Engineer: The target is the phosphoribosylformylglycinamidine synthase subunit PurS, from Actinomycetota: MRVVVSITRKDGLSDPEGATTAKALRQLGYPVGEVHFGRTITLEVDAADAAAARAAATDMCTRLLANPVIEDFTVFVSEGEAVR

The starting binder is a nanobody, numbered sequentially along its chain: QVQLVESGGGLVQTGGSLRLSCAASGRTFSIKSIGWFRQAPGKEREFVSSIILKIGITFYANSVKGRFTISRDNAKNTVYLQMNSLKAEDTAVYYCAAIVRRGYVLDTPEDYAYWGQGTQVTVSS

Structure prediction before any mutation:
């Protein structure tokens, strides 16, 4: 099953990459405010069903993919149930 | 505490369009994502669409991709679901829901803490 993970900095924390990018854009003349960086991770999970895939992906985020001190994560299983 | 109120449901013919609104009030600053779920009689509640409010990234169930669009206004207190090319199988009660926790799954109802009352969408031939 295909899983999409979105990872962003926690609200209120510094974003050094964002701050550096915002400064550079202003030096080029662009009227930007805050710039925030994050990442999207797409992976295939071999699981019996969507619930198992969500649980596995959540565990992966908690243990490895996201830094729990500075980041938040979201999980989405892109192949939802198609049964009618 | 967060309150959600849906509007925009109704009766429409196949191929038609409807736009649902989800108005949030209360501690709206705590909301991380707003999603739409639907439930037809005798069936389990089904994920339709969700948006991560901080970054504006949207997600859709496969059954609605290309037909439905989730969006938000600039005030971030109202989320919309534009439903085009409606089919009989889209007939359901539609719920909006909000996530306020960190670290969550977008397509599972268990991670949504607040729910609206639901709005009926009926698609007739």
């Amino acid at each position: 099953m295909r899983v999409v993970v979105s990872i962003t900095r926690k609200d209120g924390l510094s974003d050094p990459e964002g701050a550096t990018t915002a400064k550079a854009l202003r030096q080029l003349g662009y009227p930007v405010g805050e710039v925030h960086f994050g990442r999207t991770i797409t992976l295939e999970v071999d699981a019996a069903d969507a619930a198992a895939a969500r649980a596995a992906a959540t565990d992966m985020c908690t243990r490895l993919l996201a830094n729990p001190v500075i980041e938040d994560f979201t999980v989405f299983v892109s192949e939802g149930e198609a049964v009618r | 505490q967060v309150q959600l109120v849906e509007s925009g449901g109704g009766l429409v013919q196949t191929g038609g369009s409807l736009r649902l609104s989800c108005a949030a009030s209360g501690r709206t600053f705590s909301i991380k994502s707003i999603g739409w779920f639907r439930q037809a009689p005798g069936k389990e509640r089904e994920f339709v669409s969700s948006i991560i409010l901080k970054i504006g990234i949207t997600f859709y169930a496969n059954s609605v991709k290309g037909r439905f669009t989730i969006s938000r206004d600039n005030a971030k207190n109202t989320v919309y679901l534009q439903m085009n090319s409606l089919k009989a199988e889209d007939t359901a009660v539609y719920y909006c829901a909000a996530i306020v926790r960190r670290g969550y799954v977008l397509d599972t109802p268990e991670d949504y803490a607040y729910w609206g009352q639901g709005t009926q969408v009926t698609v007739s031939s």

Where does it sit?

Analyst: Mainly on the target's D72 to S78 strand and the neighbouring strand carrying V4, S6 and T8, with the K10 and D11 loop and the helix residue R54 nearby. All structures and binding effects here are computed from modelled interfaces, not measured.

Engineer: In CDR3, L106 rests on the target's T74 and F76 and makes a backbone hydrogen bond with V75. Is predicted binding lower or higher after L106K?

Analyst: Lower. The variant has no reliable placement on the target. A charged lysine probably suits this largely nonpolar patch less well than leucine.

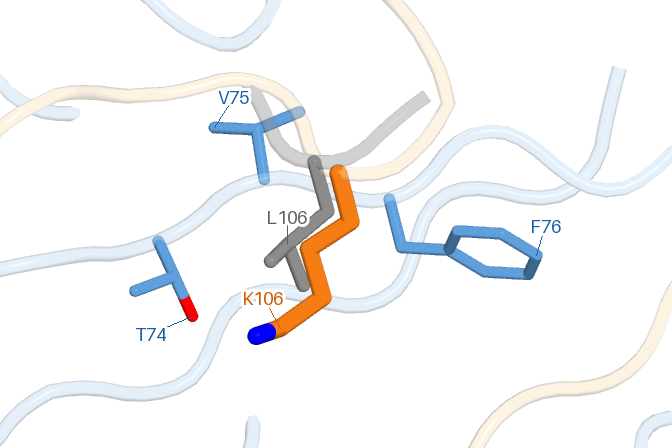
L106K beside the target's T74, V75 and F76, with the old side chain gray, the new one orange and target residues blue. Only one of the repeated predictions is pictured each time, with dashes for its possible hydrogen bonds; the description keeps to bonds found in a majority of the models.

Engineer: R102, also in CDR3, lies against the target's D72 and near its positively charged K10. Does R102A sacrifice binding strength?

Analyst: No, predicted strength improves. Alanine only grazes those two residues, so the gain probably comes from removing repulsion between like charges. This variant becomes the parent sequence.

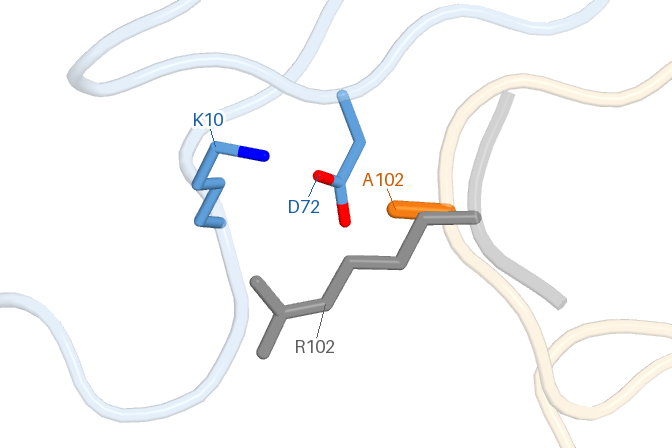
R102A with the target's K10 and D72.

Engineer: CDR3's D107 touches the target's R54 and F76, forms a salt bridge with R54 and hydrogen-bonds to the V77 backbone. Does D107L leave affinity intact?

Analyst: No, predicted affinity drops sharply, and the model finds no convincing complex. Leucine can supply neither the negative charge nor the side-chain hydrogen bond, which likely explains the loss.

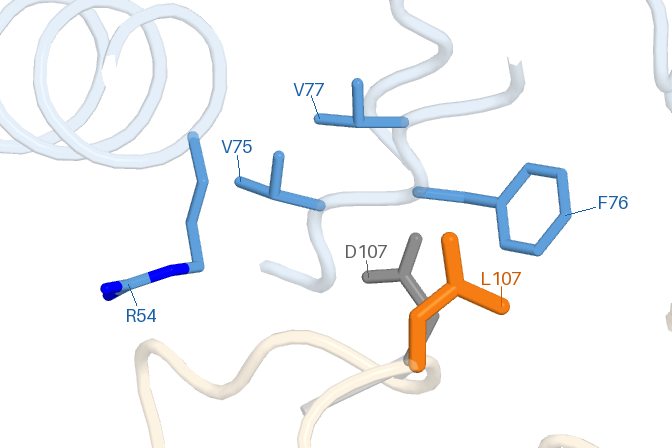
D107L with the target's R54, V75, F76 and V77.

Engineer: Next door, T108 just brushes the target's R54. Would you call T108L a stronger or weaker binder?

Analyst: Neither; it is predicted to be comparable. Leucine packs against R54, while a salt bridge between the binder's K65 and the target's E81 disappears. The two may offset each other, or both may matter little. The parent sequence keeps threonine.

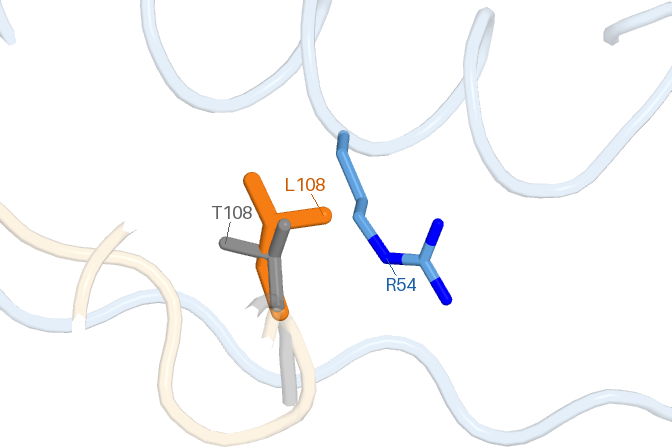
T108L with the target's R54.

Engineer: V105 in CDR3 nestles against the target's R54 and V75. Does the V105L variant hold on more tightly?

Analyst: Seemingly not; its predicted grip loosens greatly, with no dependable pose. Leucine is also hydrophobic but reaches farther, so the space between the target's helix and strand may be too tight for it.

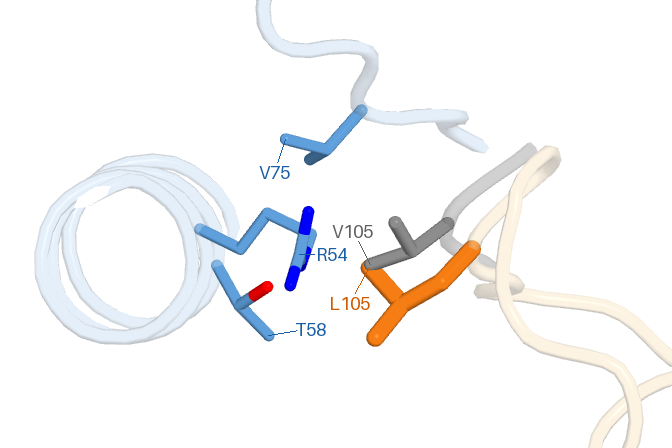
V105L with the target's R54, T58 and V75.

Engineer: The binder's K32 in CDR1 and K54 in CDR2 both form salt bridges with the target's D11. K54 also hydrogen-bonds to the target's R9 backbone and touches H36, while CDR2's I52 rests on T74. What's the effect of K32M, I52N and K54Q together?

Analyst: Negative, and strongly so in the prediction. No trustworthy binding mode emerges. Removing both positive partners of D11 is a plausible cause, but the three mutations cannot be judged separately.

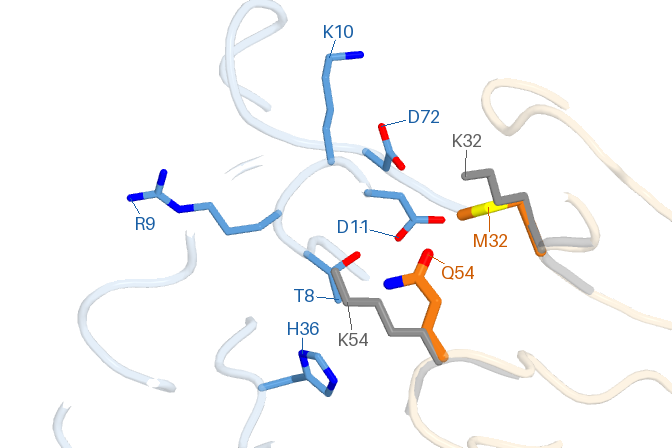
K54Q and K32M, laid onto the earlier design's pose, with the target's T8, R9, K10, D11, H36 and D72.

Engineer: Back to the binder's V105, against the target's R54 and V75. Is binding lower or higher after V105F?

Analyst: Lower, by the prediction, and the pose is uncertain. Two larger hydrophobic residues now fare worse than valine, suggesting limited room, though size alone doesn't explain why leucine suffers more.

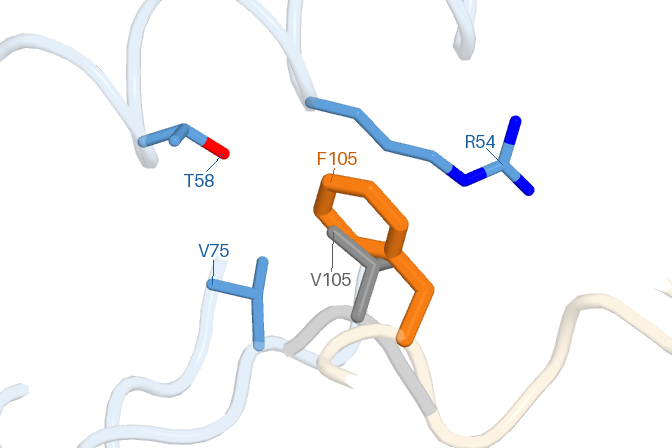
V105F with the target's R54, T58 and V75.

Engineer: G103 in CDR3 makes only glancing contact with the target's F73. Does G103I sacrifice binding strength?

Analyst: Yes, much of the predicted strength goes, and the nanobody has no clear placement. A branched, nonpolar side chain may fit badly beside the strand's exposed backbone, where it offers no hydrogen bond.

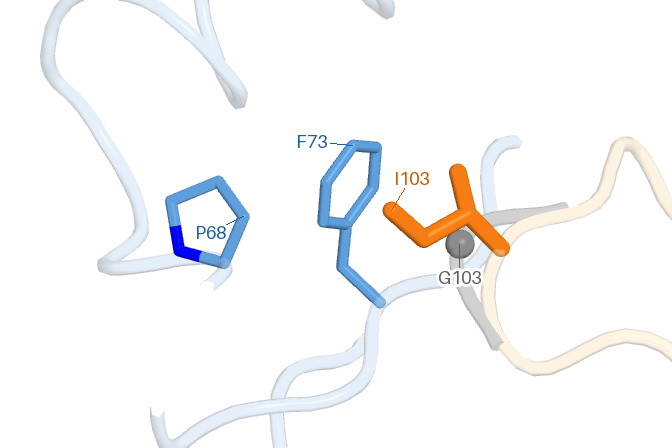
G103I with the target's P68 and F73.

Engineer: The binder's I52 sits on the target's T74. Does I52L leave affinity intact?

Analyst: No, computed affinity drops. Leucine still packs on T74, and the binder's K32 even gains a salt bridge with the target's D72. The contacts don't explain this loss.

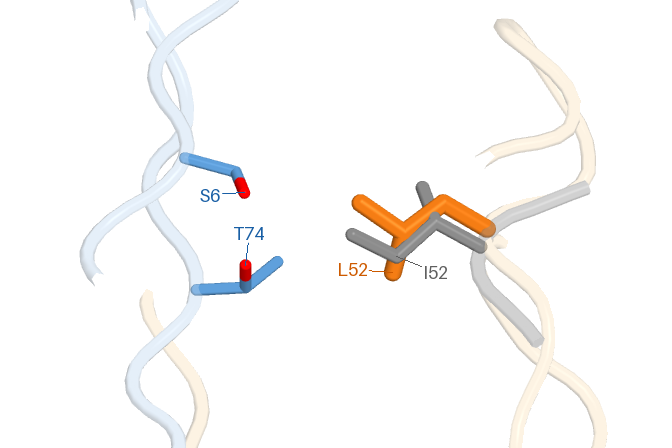
I52L with the target's S6 and T74.

Engineer: Y104 in CDR3 pairs its backbone with the target's F73 and V75 and leans on T74. Would Y104L make a stronger or weaker binder?

Analyst: Much weaker, the prediction says, with no settled pose. Leucine has the same backbone groups, so the side chain seems to matter. A flat ring may lie better against the strand and help hold the pairing in place.

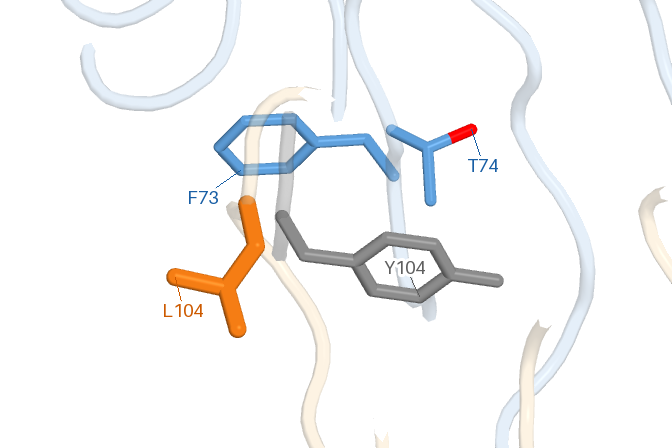
Y104L with the target's F73 and T74.

Engineer: The binder's L106 covers the target's T74 and F76 and pairs with the V75 backbone. Does the L106Y variant hold on more tightly?

Analyst: Seemingly not; the modelled grip is far looser and the placement unreliable. Taken with the lysine result, this suggests a preference for a medium-sized nonpolar side chain over a longer one with a polar tip.

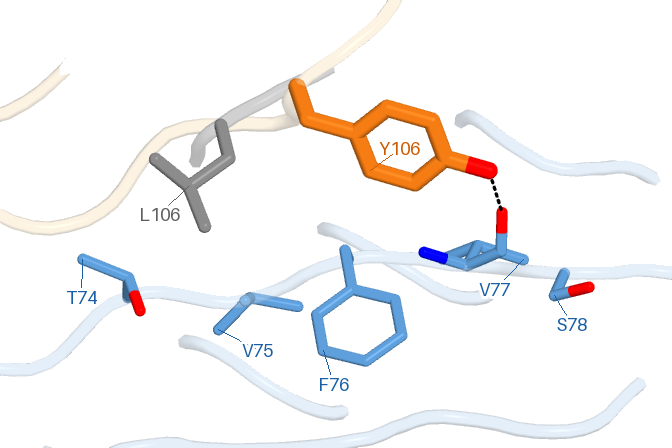
L106Y with the target's T74, V75, F76, V77 and S78.

Engineer: Take the binder's Y104 again, paired with the target's F73 and V75 and resting on T74. What's the effect of Y104D?

Analyst: Negative, with a large predicted loss and no credible complex. Like leucine, aspartate lacks a ring, which may be the shared problem. It also tends to be unfavorable in strands.

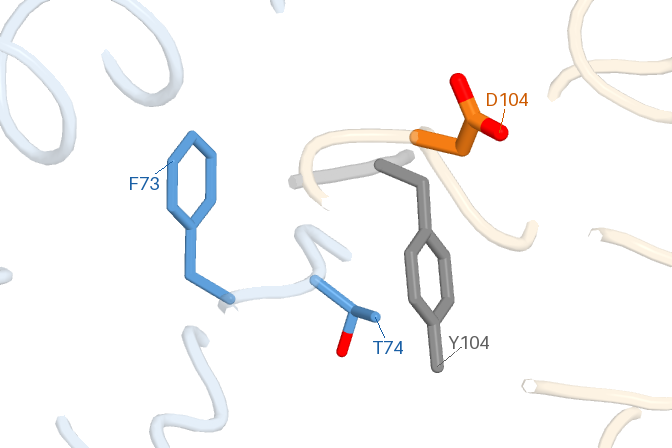
Y104D with the target's F73 and T74.

Engineer: The binder's G103 hardly reaches the target's F73. Is binding lower or higher after G103N?

Analyst: Much higher, as predicted. Asparagine packs on F73 and hydrogen-bonds to its backbone. That bond, which isoleucine's side chain cannot make, is the likely reason. The gain comes despite the binder's K65 losing its salt bridge with the target's E81, and L106 its packing on T74. G103N joins R102A in the parent sequence.

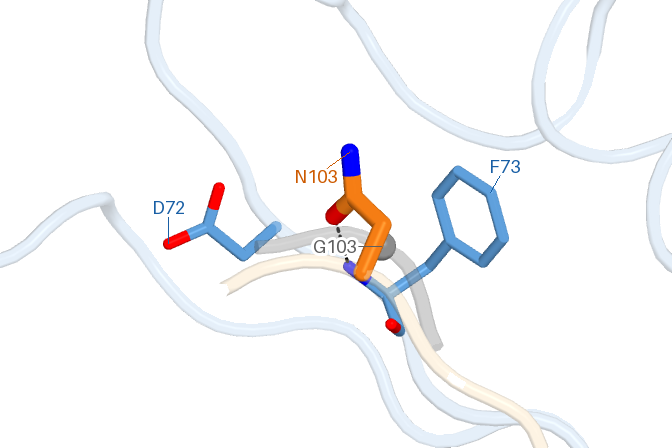
G103N with the target's D72 and F73.

Engineer: In CDR2, I52 touches the target's T74, and I57 skims its S6 and T40. The binder's N103 has that bond and packing with F73. Does combining I52D, I57L and N103L sacrifice binding strength?

Analyst: Yes, predicted strength falls steeply, and no pose is convincing. Leucine gives up asparagine's hydrogen bond, and aspartate puts a charge at a packing position. Either could contribute, and I57L's share is unknown.

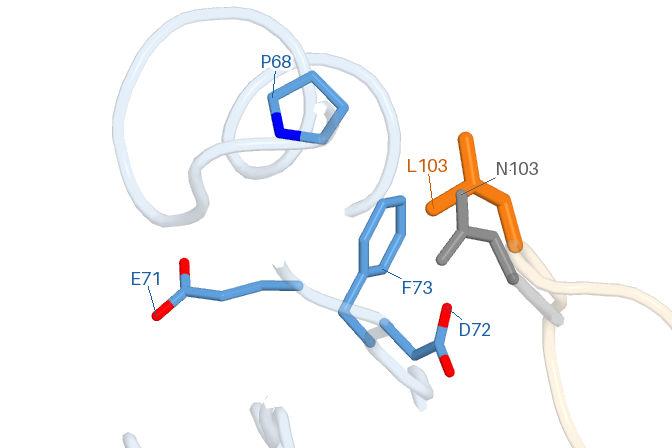
N103L with the target's P68, E71, D72 and F73.

Engineer: The binder's K54 packs on the target's T8, hydrogen-bonds to the R9 backbone and forms a salt bridge with D11. Does K54Y leave affinity intact?

Analyst: No, predicted affinity declines. Tyrosine packs on the target's T8 and H36 and hydrogen-bonds to H36. Elsewhere, the binder's N62 gains contacts with the target's G80 and E81, and the binder's K65 regains its bridge to E81. These apparently cannot replace lysine's interactions with R9 and D11.

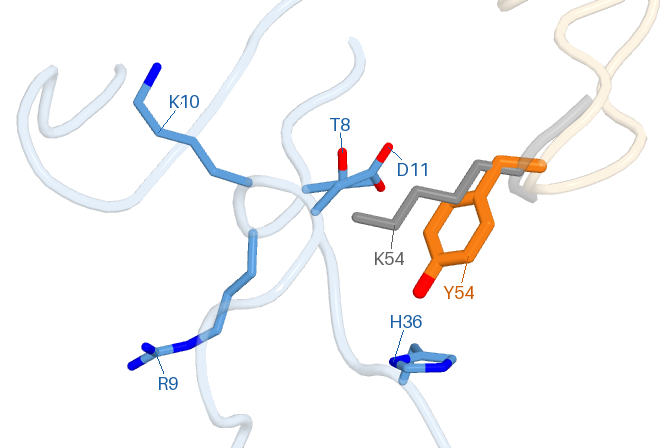
K54Y with the target's T8, R9, K10, D11 and H36.

Engineer: The binder's I57 grazes the target's S6 and T40, its R101 has no consistent contact, and its A102 brushes the target's D72 and F73. Would I57Q, R101P and A102R together make a stronger or weaker binder?

Analyst: Weaker, in the model. Q57 hydrogen-bonds to the target's S6, while P101 and R102 find no steady partner. The binder's K54 gains packing on the target's H36, and its Y104 on T58 and F73. However, N103 loses its bond and packing with F73, and K32 its bridge to D11. Proline or the restored arginine may reshape CDR3, but neither is isolated here.

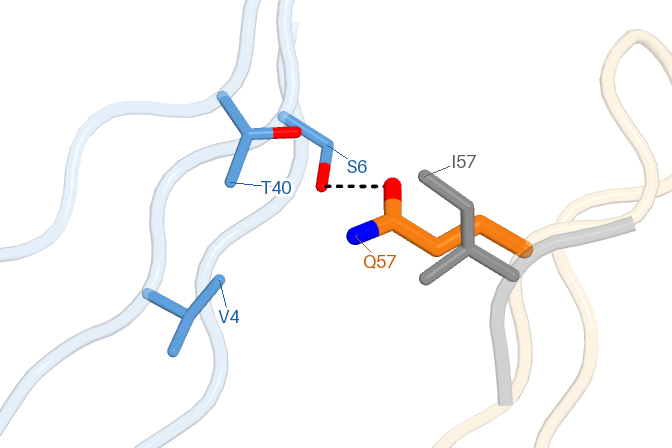
I57Q with the target's V4, S6 and T40.

Engineer: In the present parent sequence, D107 touches the target's R54 and F76 and forms a salt bridge with R54. Does D107L hold on more tightly in this setting?

Analyst: Seemingly not; the predicted grip again loosens greatly, without a reliable pose. This parent sequence shows no bond from D107 to the target's V77, so the salt bridge is the likelier common cause of both losses.

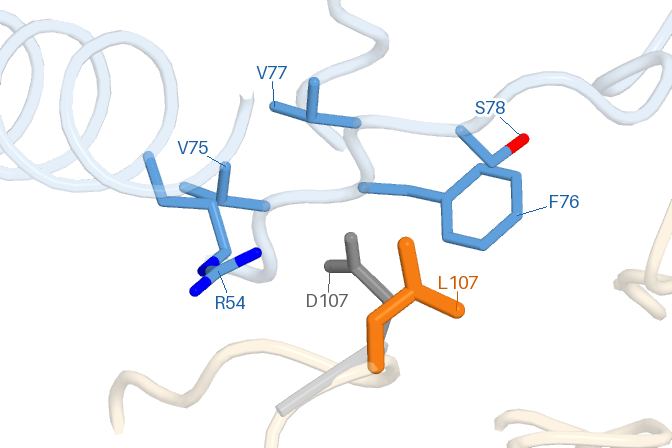
D107L with the target's R54, V75, F76, V77 and S78.

Engineer: The binder's I52 and Y104 both rest on the target's T74, Y104 pairs with the F73 and V75 backbone, and I57 skims S6 and T40. What's the combined effect of I52Y, I57Q and Y104H?

Analyst: Positive, according to the prediction. Y52 keeps the T74 packing and hydrogen-bonds to the target's T8, and Q57 bonds to S6. H104 preserves the backbone pairing and T74 contact, consistent with a ring suiting that position. The binder's K54 also gains a bond to T8, while its I55 loses packing there. The added hydrogen bonds plausibly help, but no single mutation can take the credit. All three are carried forward.

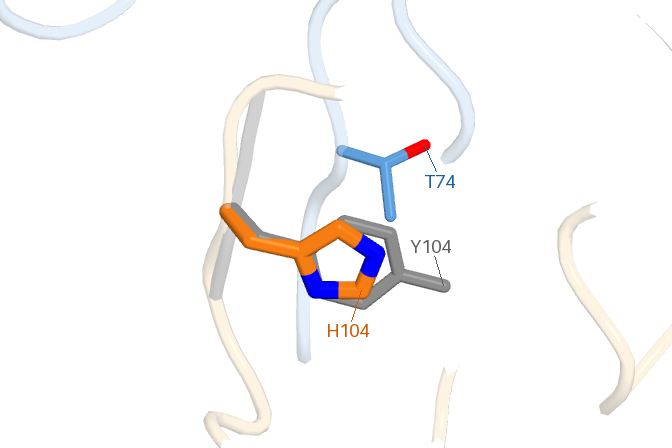
Y104H with the target's T74.

Engineer: Which design is best overall?

Analyst: That variant, carrying I52Y, I57Q, R102A, G103N and Y104H. It has a confidently modelled interface and is predicted to bind far better than the start: QVQLVESGGGLVQTGGSLRLSCAASGRTFSIKSIGWFRQAPGKEREFVSSIYLKIGQTFYANSVKGRFTISRDNAKNTVYLQMNSLKAEDTAVYYCAAIVRANHVLDTPEDYAYWGQGTQVTVSS

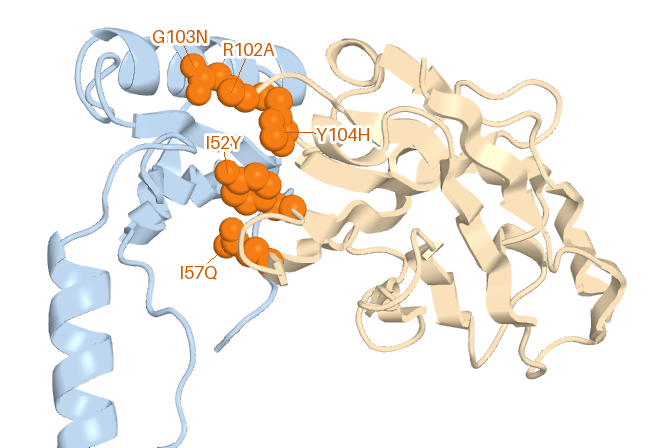
The whole final complex, with the target pale blue, the binder pale orange and side chains that differ from the start as orange spheres.

Engineer: What does this target want from a binder?

Analyst: The predictions favor a CDR3 that pairs backbone to backbone with the target's F73 to V75 segment. Along that loop they favor a small, uncharged residue at 102, asparagine at 103 to bond with the F73 backbone, and a tyrosine or histidine ring at 104. Compact valine suits 105, leucine at 106 covers the target's F76, and aspartate at 107 meets the target's R54.

Outside CDR3, the best design keeps K32 and K54 facing the target's D11, and F47 and F59 on its F76, though those phenylalanines are never varied. The binder's Y52 and Q57 offer hydrogen bonds to the target's T8 and S6, but their support comes only as a group with H104.

The predictions argue against arginine near the target's K10 and against giving up the binder's charges at 54 or 107. They also disfavor branched hydrophobic residues at binder position 103, losing the ring at 104, enlarging 105, and lysine or tyrosine at 106. Even the modest change to leucine at 52 is predicted to cost affinity.